# Side-chain swaps in a nanobody against a Mesorhizobium nucleotidyl transferase domain protein

The target is a polymerase nucleotidyl transferase domain-containing protein from Mesorhizobium, possibly a single domain of it. The site combines a stretch of beta strand with nearby helices and a loop.

Target sequence: MTAGEIAAYLLGCCGSLGRFESYMFGSTLNGIGEDIDILVVGSVGDALSQLKQELQSASECLPLHILYMQSTEVQHTEFVTREKCVPLTQLASSVAV

Starting nanobody (VHH): QVQLVESGGGLVQAEGSLRLSCLVSGDTSDATSIGWYRQAPGKQREFVARIILDRFIAYADSVRGRFTISKDNSKKTLYLQMGSLQPEDTAVYYCRLDTLRDYWGQGTQVTVSS

This is the structural model for those sequences.
């Protein structure tokens, strides 16, 4: 599966995912490597707990590596910029009609 | 299965130091971060420090400058060097590994006397 196909799959099967900023990073963006690195940005709470369950179920089909960060952590580390993260919605729209 | 075992807690006077250890065993190939949390009596568990992807370090504001997180991959051990300890640092300290599921240790007690 391409990065765009993976993003579309995750957004479709994880109904809670659209409630968070989510990104792909790492070598899967370039078609290299076997692990799919996903960043989810958001606060702890019931919505995040629901998303974690959905992503655990999706991990039965995909080799997911999920990193959860709060917005302040992302800002302090500059993670999105330094890791060249791409939003899942952007990746998914590259395969949608 | 992943297991996390904390050690190094104890009683220390204010302004003192302790080093906590967390021994990690099991398959950690899908882990994205490892870190420390703490819970004082009657309070919610709070973030202390973590290492993200072996490259990024985050600290809670209350410990920045006093605590240092590190790890030794050859020993599969996470460390927390705690300096300038104050009574408000008294808590059970937990190691946490972030994978697809959350793994927690059983905790180690740190008590800082005034």
């Amino acid at each position: 599966m391409t990065a765009g196909e993976i993003a579309a799959y995750l957004l479709g099967c994880c109904g809670s995912l659209g409630r968070f900023e989510s990104y792909m990073f790492g070598s899967t963006l370039n078609g290299i490597g076997e692990d799919i690195d996903i960043l989810v940005v958001g606060s702890v709470g019931d919505a995040l707990s629901q998303l974690k369950q959905e992503l655990q179920s999706a991990s039965e089909c995909l080799p997911l590596h999920i990193l959860y960060m709060q917005s302040t952590e992302v800002q302090h580390t500059e993670f999105v910029t330094r890791e060249k993260c791409v939003p899942l919605t952007q990746l998914a729209s590259s395969v949608a009609v | 299965q992943v297991q996390l075992v904390e050690s190094g807690g104890g009683l220390v006077q204010a302004e003192g130091s302790l080093r906590l250890s967390c021994l990690v065993s099991g398959d950690t190939s899908d882990a994205t971060s490892i870190g420390w949390y703490r819970q004082a009596p009657g309070k919610q568990r709070e973030f202390v420090a973590r290492i993200i992807l072996d490259r990024f370090i985050a600290y809670a504001d209350s410990v920045r400058g006093r605590f240092t997180i590190s790890k030794d991959n050859s020993k599969k051990t996470l460390y927390l060097q705690m300096g300038s300890l104050q009574p408000e640092d008294t808590a059970v300290y937990y190691c946490r590994l972030d994978t697809l599921r959350d793994y927690w240790g059983q905790g180690t007690q740190v008590t800082v006397s005034s």

Residues are numbered sequentially along each chain, without an antibody numbering scheme. Every structure and every verdict on binding here comes from computation, and none from experiment.

The target's strand, His65 to Met69, offers hydrophobic side chains and backbone groups available for hydrogen bonds. One helical patch includes Lys52, Leu55 and Gln56, and another extends from Glu73 to Glu83.

In the starting model, binder Thr32 in CDR1 lies against the strand and hydrogen bonds to the backbone of target Ile66. CDR2 covers target Leu67 and Phe79, while its Arg50 and Arg55 form salt bridges with target Glu73 and Glu83, respectively. CDR3 reaches target Ile66 and Lys52. Each design is compared with the parent sequence, meaning the best one so far.

## Design 1: p.Ser33Asn

The CDR1 swap p.Ser33Asn scores below the parent sequence and is dropped. Binder Ser33 only grazes target Leu67, and the asparagine variant cannot be placed reliably on the target. A larger polar group may be hard to fit beside the hydrophobic leucine, although there are no new contacts to confirm this.

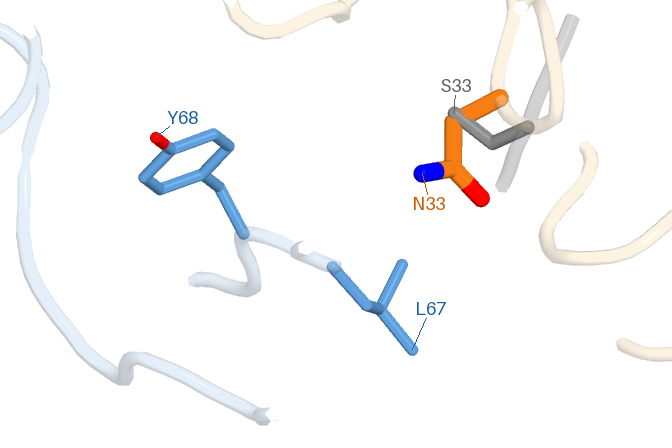
Binder swap p.Ser33Asn beside target Leu67 and Tyr68, with the old side chain gray, the new one orange and target residues blue. Throughout, dashed lines are the polar contacts of just the one model drawn; the text follows the consensus of the predictions, so the two can differ.

## Design 2: p.Leu53Phe

In CDR2, p.Leu53Phe brings a predicted loss. Binder Leu53 nestles against target Phe25, Leu67 and Phe79, whereas the phenylalanine variant has no dependable docked arrangement. Both side chains are hydrophobic, so shape is the likelier problem: a broad, rigid ring may not fit where a branched leucine does. Leu53 stays.

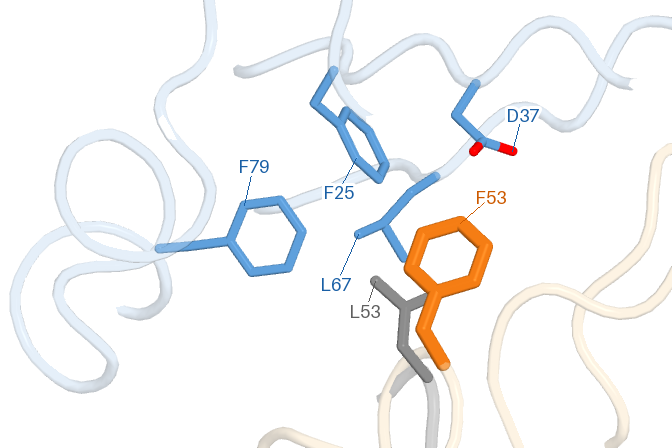
Binder swap p.Leu53Phe among target Phe25, Asp37, Leu67 and Phe79.

## Design 3: p.Arg101His

With p.Arg101His in CDR3, the design scores about level with the parent sequence, which is retained. Arginine and histidine both make only glancing contact with target Gln56. The swap changes length and charge, but apparently neither removes a useful interaction nor supplies one.

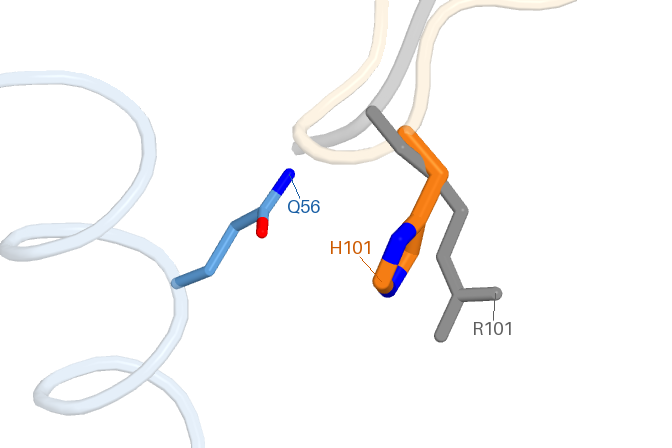
Binder swap p.Arg101His near target Gln56.

## Design 4: p.Ile52Gly

The predicted effect of p.Ile52Gly in CDR2 is negative. Binder Ile52 rests on target Leu67, and with glycine the modelled complex becomes uncertain. Glycine removes the hydrophobic side chain and lets the backbone move more freely. Either could account for the loss, and isoleucine is kept.

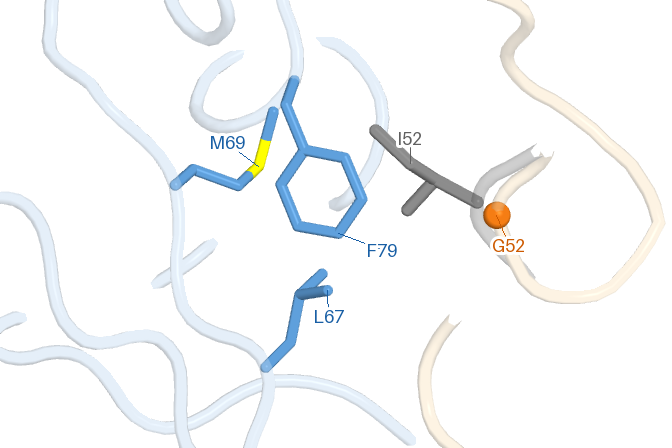
The p.Ile52Gly variant laid onto the parent's pose, with target Leu67, Met69 and Phe79.

## Design 5: p.Ala58Gln

The design carrying p.Ala58Gln in CDR2 is inferior by the score and is set aside. Binder Ala58 just brushes target Glu73. Glutamine could in principle reach farther and donate a hydrogen bond, but the variant yields no trustworthy pose. Its long, flexible side chain with a polar tip may be a poor match for this surface.

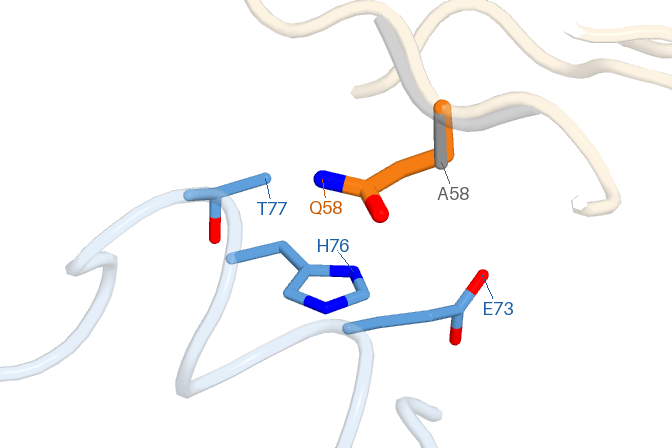
The p.Ala58Gln variant overlaid on the parent's pose, with target Glu73, His76 and Thr77.

## Design 6: p.Phe56Tyr

The CDR2 swap p.Phe56Tyr gives a predicted gain. Binder Phe56 lies against target Thr77, Phe79, Arg82 and Glu83. Tyrosine preserves that packing and adds a hydrogen bond to Glu83. Since the two residues differ only by a hydroxyl, that bond is the likely source of the gain. Tyr56 joins the parent sequence.

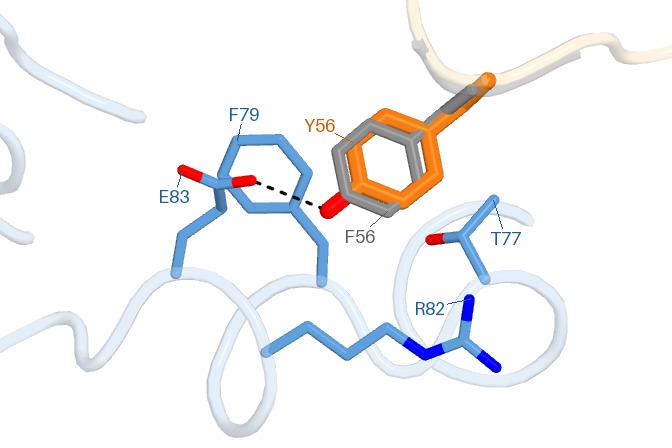
Binder swap p.Phe56Tyr against target Thr77, Phe79, Arg82 and Glu83.

## Design 7: p.Arg50Phe

With p.Arg50Phe in CDR2, the design scores far below the parent sequence. Binder Arg50 hydrogen bonds to the backbone of target Tyr68 and forms a salt bridge with target Glu73, engaging strand and helix together. A phenylalanine side chain can do neither, and the prediction no longer settles on a credible complex. Arg50 appears to be an anchor, and it remains.

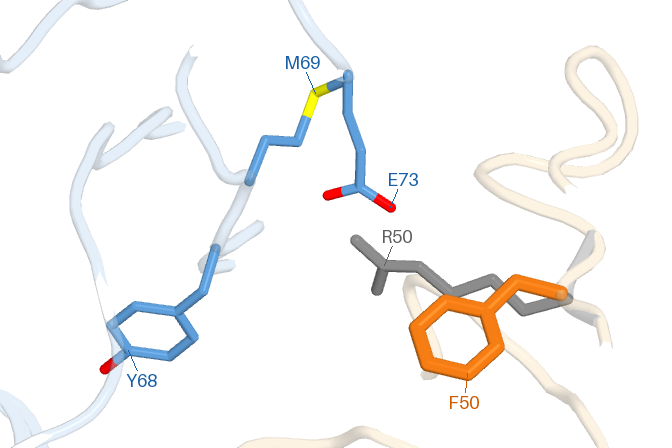
The p.Arg50Phe variant laid onto the parent's pose, with target Tyr68, Met69 and Glu73.

## Design 8: p.Asp102Ser

The predicted effect of p.Asp102Ser in CDR3 is neutral, so the parent sequence stands. Although binder Asp102 forms a salt bridge with target Lys52 in the starting model, it hardly reaches that lysine in the current parent, and serine does no more. A close approach between the positive charges of binder Arg96 and target Lys52 disappears without evident benefit. The acid at position 102 seems dispensable.

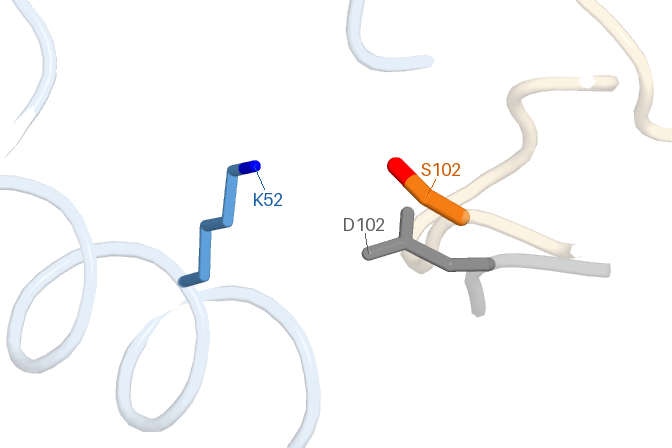
Binder swap p.Asp102Ser near target Lys52.

## Design 9: p.Thr99Ser + p.Asp102Tyr

The CDR3 pair p.Thr99Ser + p.Asp102Tyr is superior by the score, and both swaps are carried forward. Binder Thr99 has no consistent target contact, while Ser99 lightly touches target Ile66 and Tyr68. Binder Tyr102 packs against target Lys52, which the aspartate only skims. Lysine has a long hydrocarbon stem beneath its charge, a suitable surface for an aromatic ring.

Nearby, binder Leu100 gains packing with target Ser59 but loses a backbone hydrogen bond to target Gln56, and binder Arg96 no longer sits close to Lys52. The tyrosine is a plausible contributor, but neither swap is tested alone, so the credit belongs to the pair.

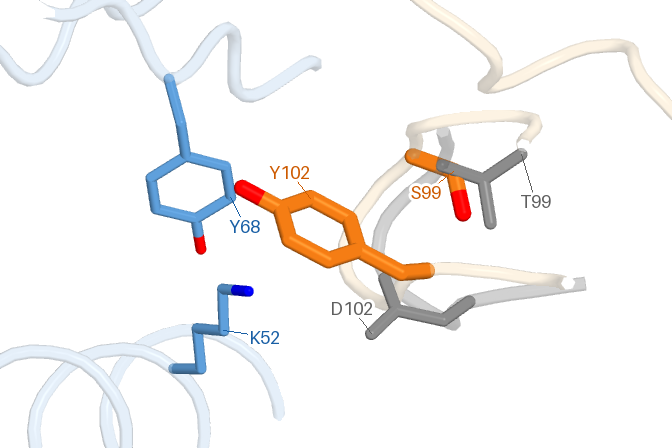
Binder swaps p.Thr99Ser + p.Asp102Tyr with target Lys52 and Tyr68.

## Design 10: p.Ala58Thr

Back in CDR2, p.Ala58Thr scores above the parent sequence and is adopted. Where alanine scarcely meets target Glu73, threonine packs against it and forms a hydrogen bond. Elsewhere, binder Asp30 gains a backbone hydrogen bond to target His65, binder Ile52 picks up target Met69, and binder Arg50 loses its packing with Glu73. The contrast with glutamine suggests that a compact, branched side chain fills this space more comfortably.

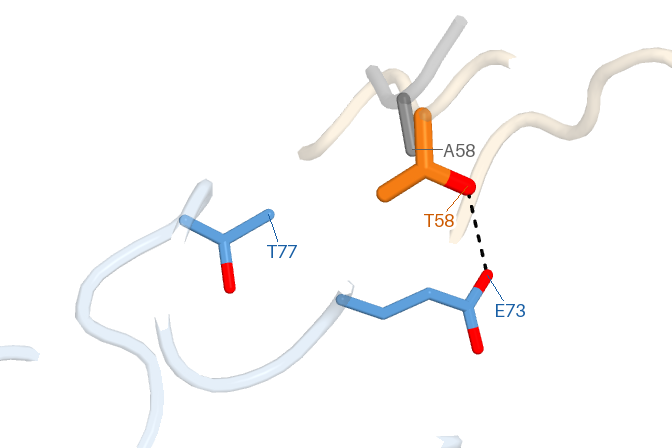
Binder swap p.Ala58Thr beside target Glu73 and Thr77.

## Design 11: p.Arg101Gln

The predicted effect of p.Arg101Gln in CDR3 is positive, and Gln101 enters the parent sequence. Binder Arg101 has no stable contact at this stage, whereas glutamine hydrogen bonds to target Gln56. An amide can both donate and accept such bonds, and may have a geometry that the earlier histidine lacks.

The neighbours adjust too. Binder Leu100 gains packing with target Leu55 and a backbone hydrogen bond to target Tyr68, against which binder Tyr102 now rests. Hydrogen bonds from binder Asp30, Arg64 and Tyr102 to target His65, His76 and Lys52, respectively, are lost. The gain may therefore reflect how the whole loop sits.

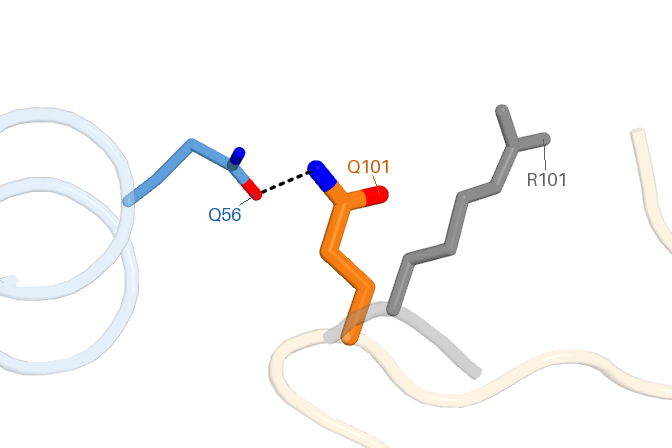
Binder swap p.Arg101Gln near target Gln56.

## Design 12: p.Asp30His

In CDR1, p.Asp30His produces a predicted loss and is discarded. Binder Asp30 only brushes target His65, while histidine hydrogen bonds to the backbone of target Leu64. However, binder Leu100 exchanges its packing with target Leu55 and Gln56 for Ser59, and binder Tyr102 comes off target Tyr68. The new bond in one loop seems to cost more valuable packing in another.

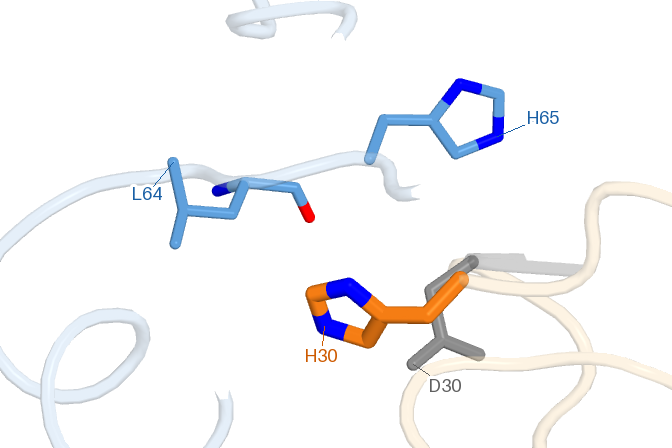
Binder swap p.Asp30His beside target Leu64 and His65.

## Design 13: p.Ser99Glu

The CDR3 swap p.Ser99Glu leaves the score essentially unchanged, and Ser99 stays. Both residues make only marginal contact with target Ile66 and Tyr68, though binder Leu100 gains packing with target Lys52. Tolerance of a longer, charged side chain suggests that position 99 lies at the fringe of the interface.

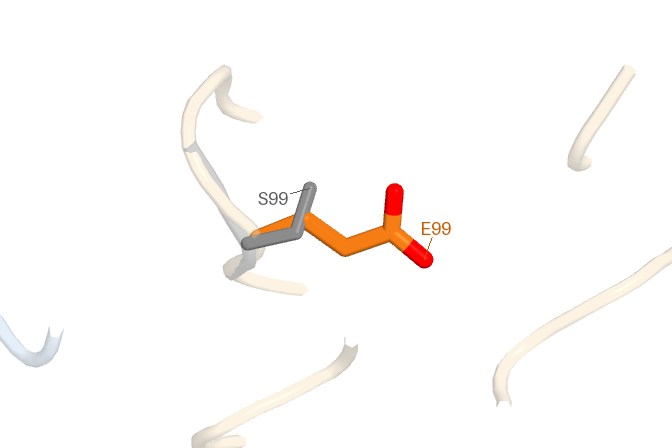
Binder swap p.Ser99Glu, with no target residue close enough to be drawn.

## Design 14: p.Leu100Met

With p.Leu100Met in CDR3, the design is inferior by the score. Binder Leu100 fits against target Leu55, Gln56 and Ile66 and makes a backbone hydrogen bond to target Tyr68. Methionine keeps only the Ile66 contact. Binder Thr32 also loses its packing and hydrogen bond with Ile66, and binder Leu53 parts from target Leu67. Leucine's branched shape may seat the nanobody in a way that flexible methionine cannot, and it is retained.

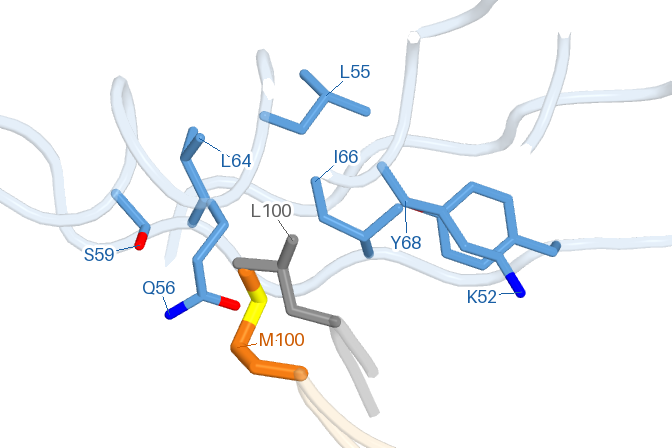
Binder swap p.Leu100Met among target Lys52, Leu55, Gln56, Ser59, Leu64, Ile66 and Tyr68.

## Design 15: p.Thr58Leu

The CDR2 swap p.Thr58Leu yields a predicted gain and becomes part of the parent sequence. Threonine's hydrogen bond to target Glu73 gives way to leucine packing across target Glu73, His76 and Thr77. Binder Arg50 regains packing with Glu73, and binder Leu100 adds target Lys52.

Even polar residues present carbon surfaces, and covering them appears to be worth more here than the hydrogen bond. Size alone is an unlikely explanation, because the similarly sized glutamine scores below alanine, albeit in an earlier parent.

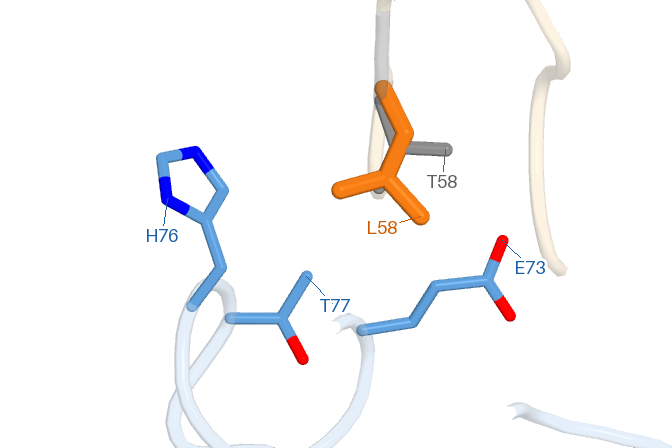
Binder swap p.Thr58Leu against target Glu73, His76 and Thr77.

## Design 16: p.Arg50Tyr + p.Leu100Gly

Spanning CDR2 and CDR3, p.Arg50Tyr + p.Leu100Gly causes a large predicted loss, and neither swap is kept. In the parent, binder Arg50 holds target Glu73 and the Tyr68 backbone, while binder Leu100 packs with target Lys52, Leu55, Gln56 and Ile66. The variant cannot be positioned with confidence. Tyrosine lacks the positive charge and glycine lacks the packing surface, so both may contribute, but their shares cannot be separated.

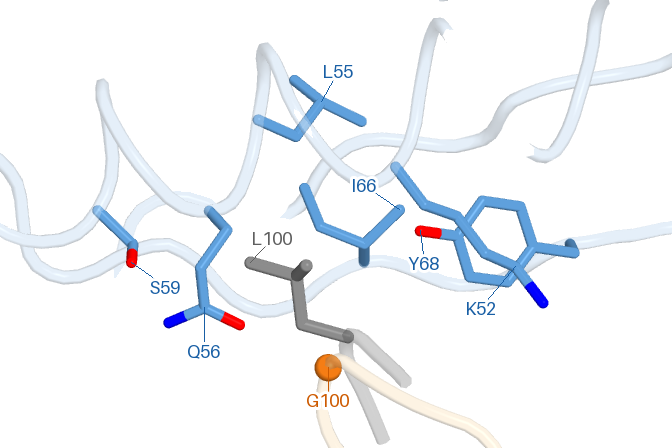
The p.Leu100Gly swap, with the variant laid onto the parent's pose, among target Lys52, Leu55, Gln56, Ser59, Ile66 and Tyr68.

## The resulting nanobody

The best overall is design 15, carrying p.Phe56Tyr + p.Ala58Leu + p.Thr99Ser + p.Arg101Gln + p.Asp102Tyr relative to the start. It scores far above the starting nanobody, and its interface is predicted with confidence.

Final sequence: QVQLVESGGGLVQAEGSLRLSCLVSGDTSDATSIGWYRQAPGKQREFVARIILDRYILYADSVRGRFTISKDNSKKTLYLQMGSLQPEDTAVYYCRLDSLQYYWGQGTQVTVSS

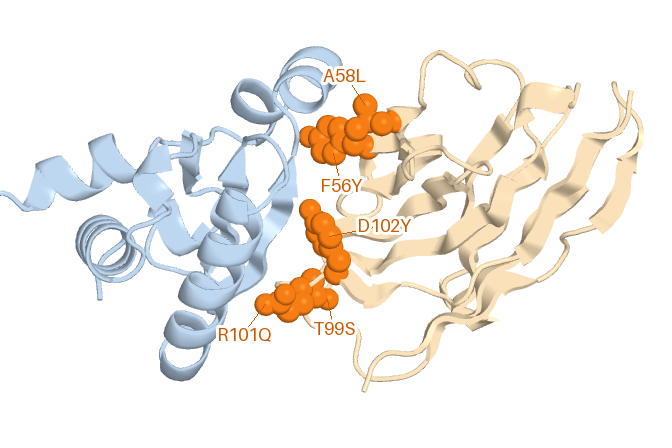
The whole final complex, with the target pale blue, the binder pale orange and side chains that differ from the start as orange spheres.

## What this target wants from a binder

Along the target's strand, the predictions favor binder Thr32 and Arg50 for hydrogen bonds to the backbone, with Arg50 also pairing with target Glu73. They favor branched aliphatic side chains beside them: binder Ile52 and Leu53 around target Leu67, and binder Leu100 between target Ile66 and the neighbouring helix.

On the target's Glu73 to Glu83 patch, the preferred binder has leucine at 58 for packing and tyrosine at 56 for packing plus a hydrogen bond, while the untested Arg55 keeps its salt bridge. In CDR3, Gln101 is favored, although its hydrogen bond is not among the final model's main contacts, and so is Tyr102 together with Ser99. Position 99 also tolerates glutamate.

The predictions argue against aromatic replacements for binder Arg50 or Leu53, glycine at 52, asparagine at 33, glutamine at 58 and histidine at 30. They also favor leaving Leu100 in place, since even methionine weakens the modelled interface.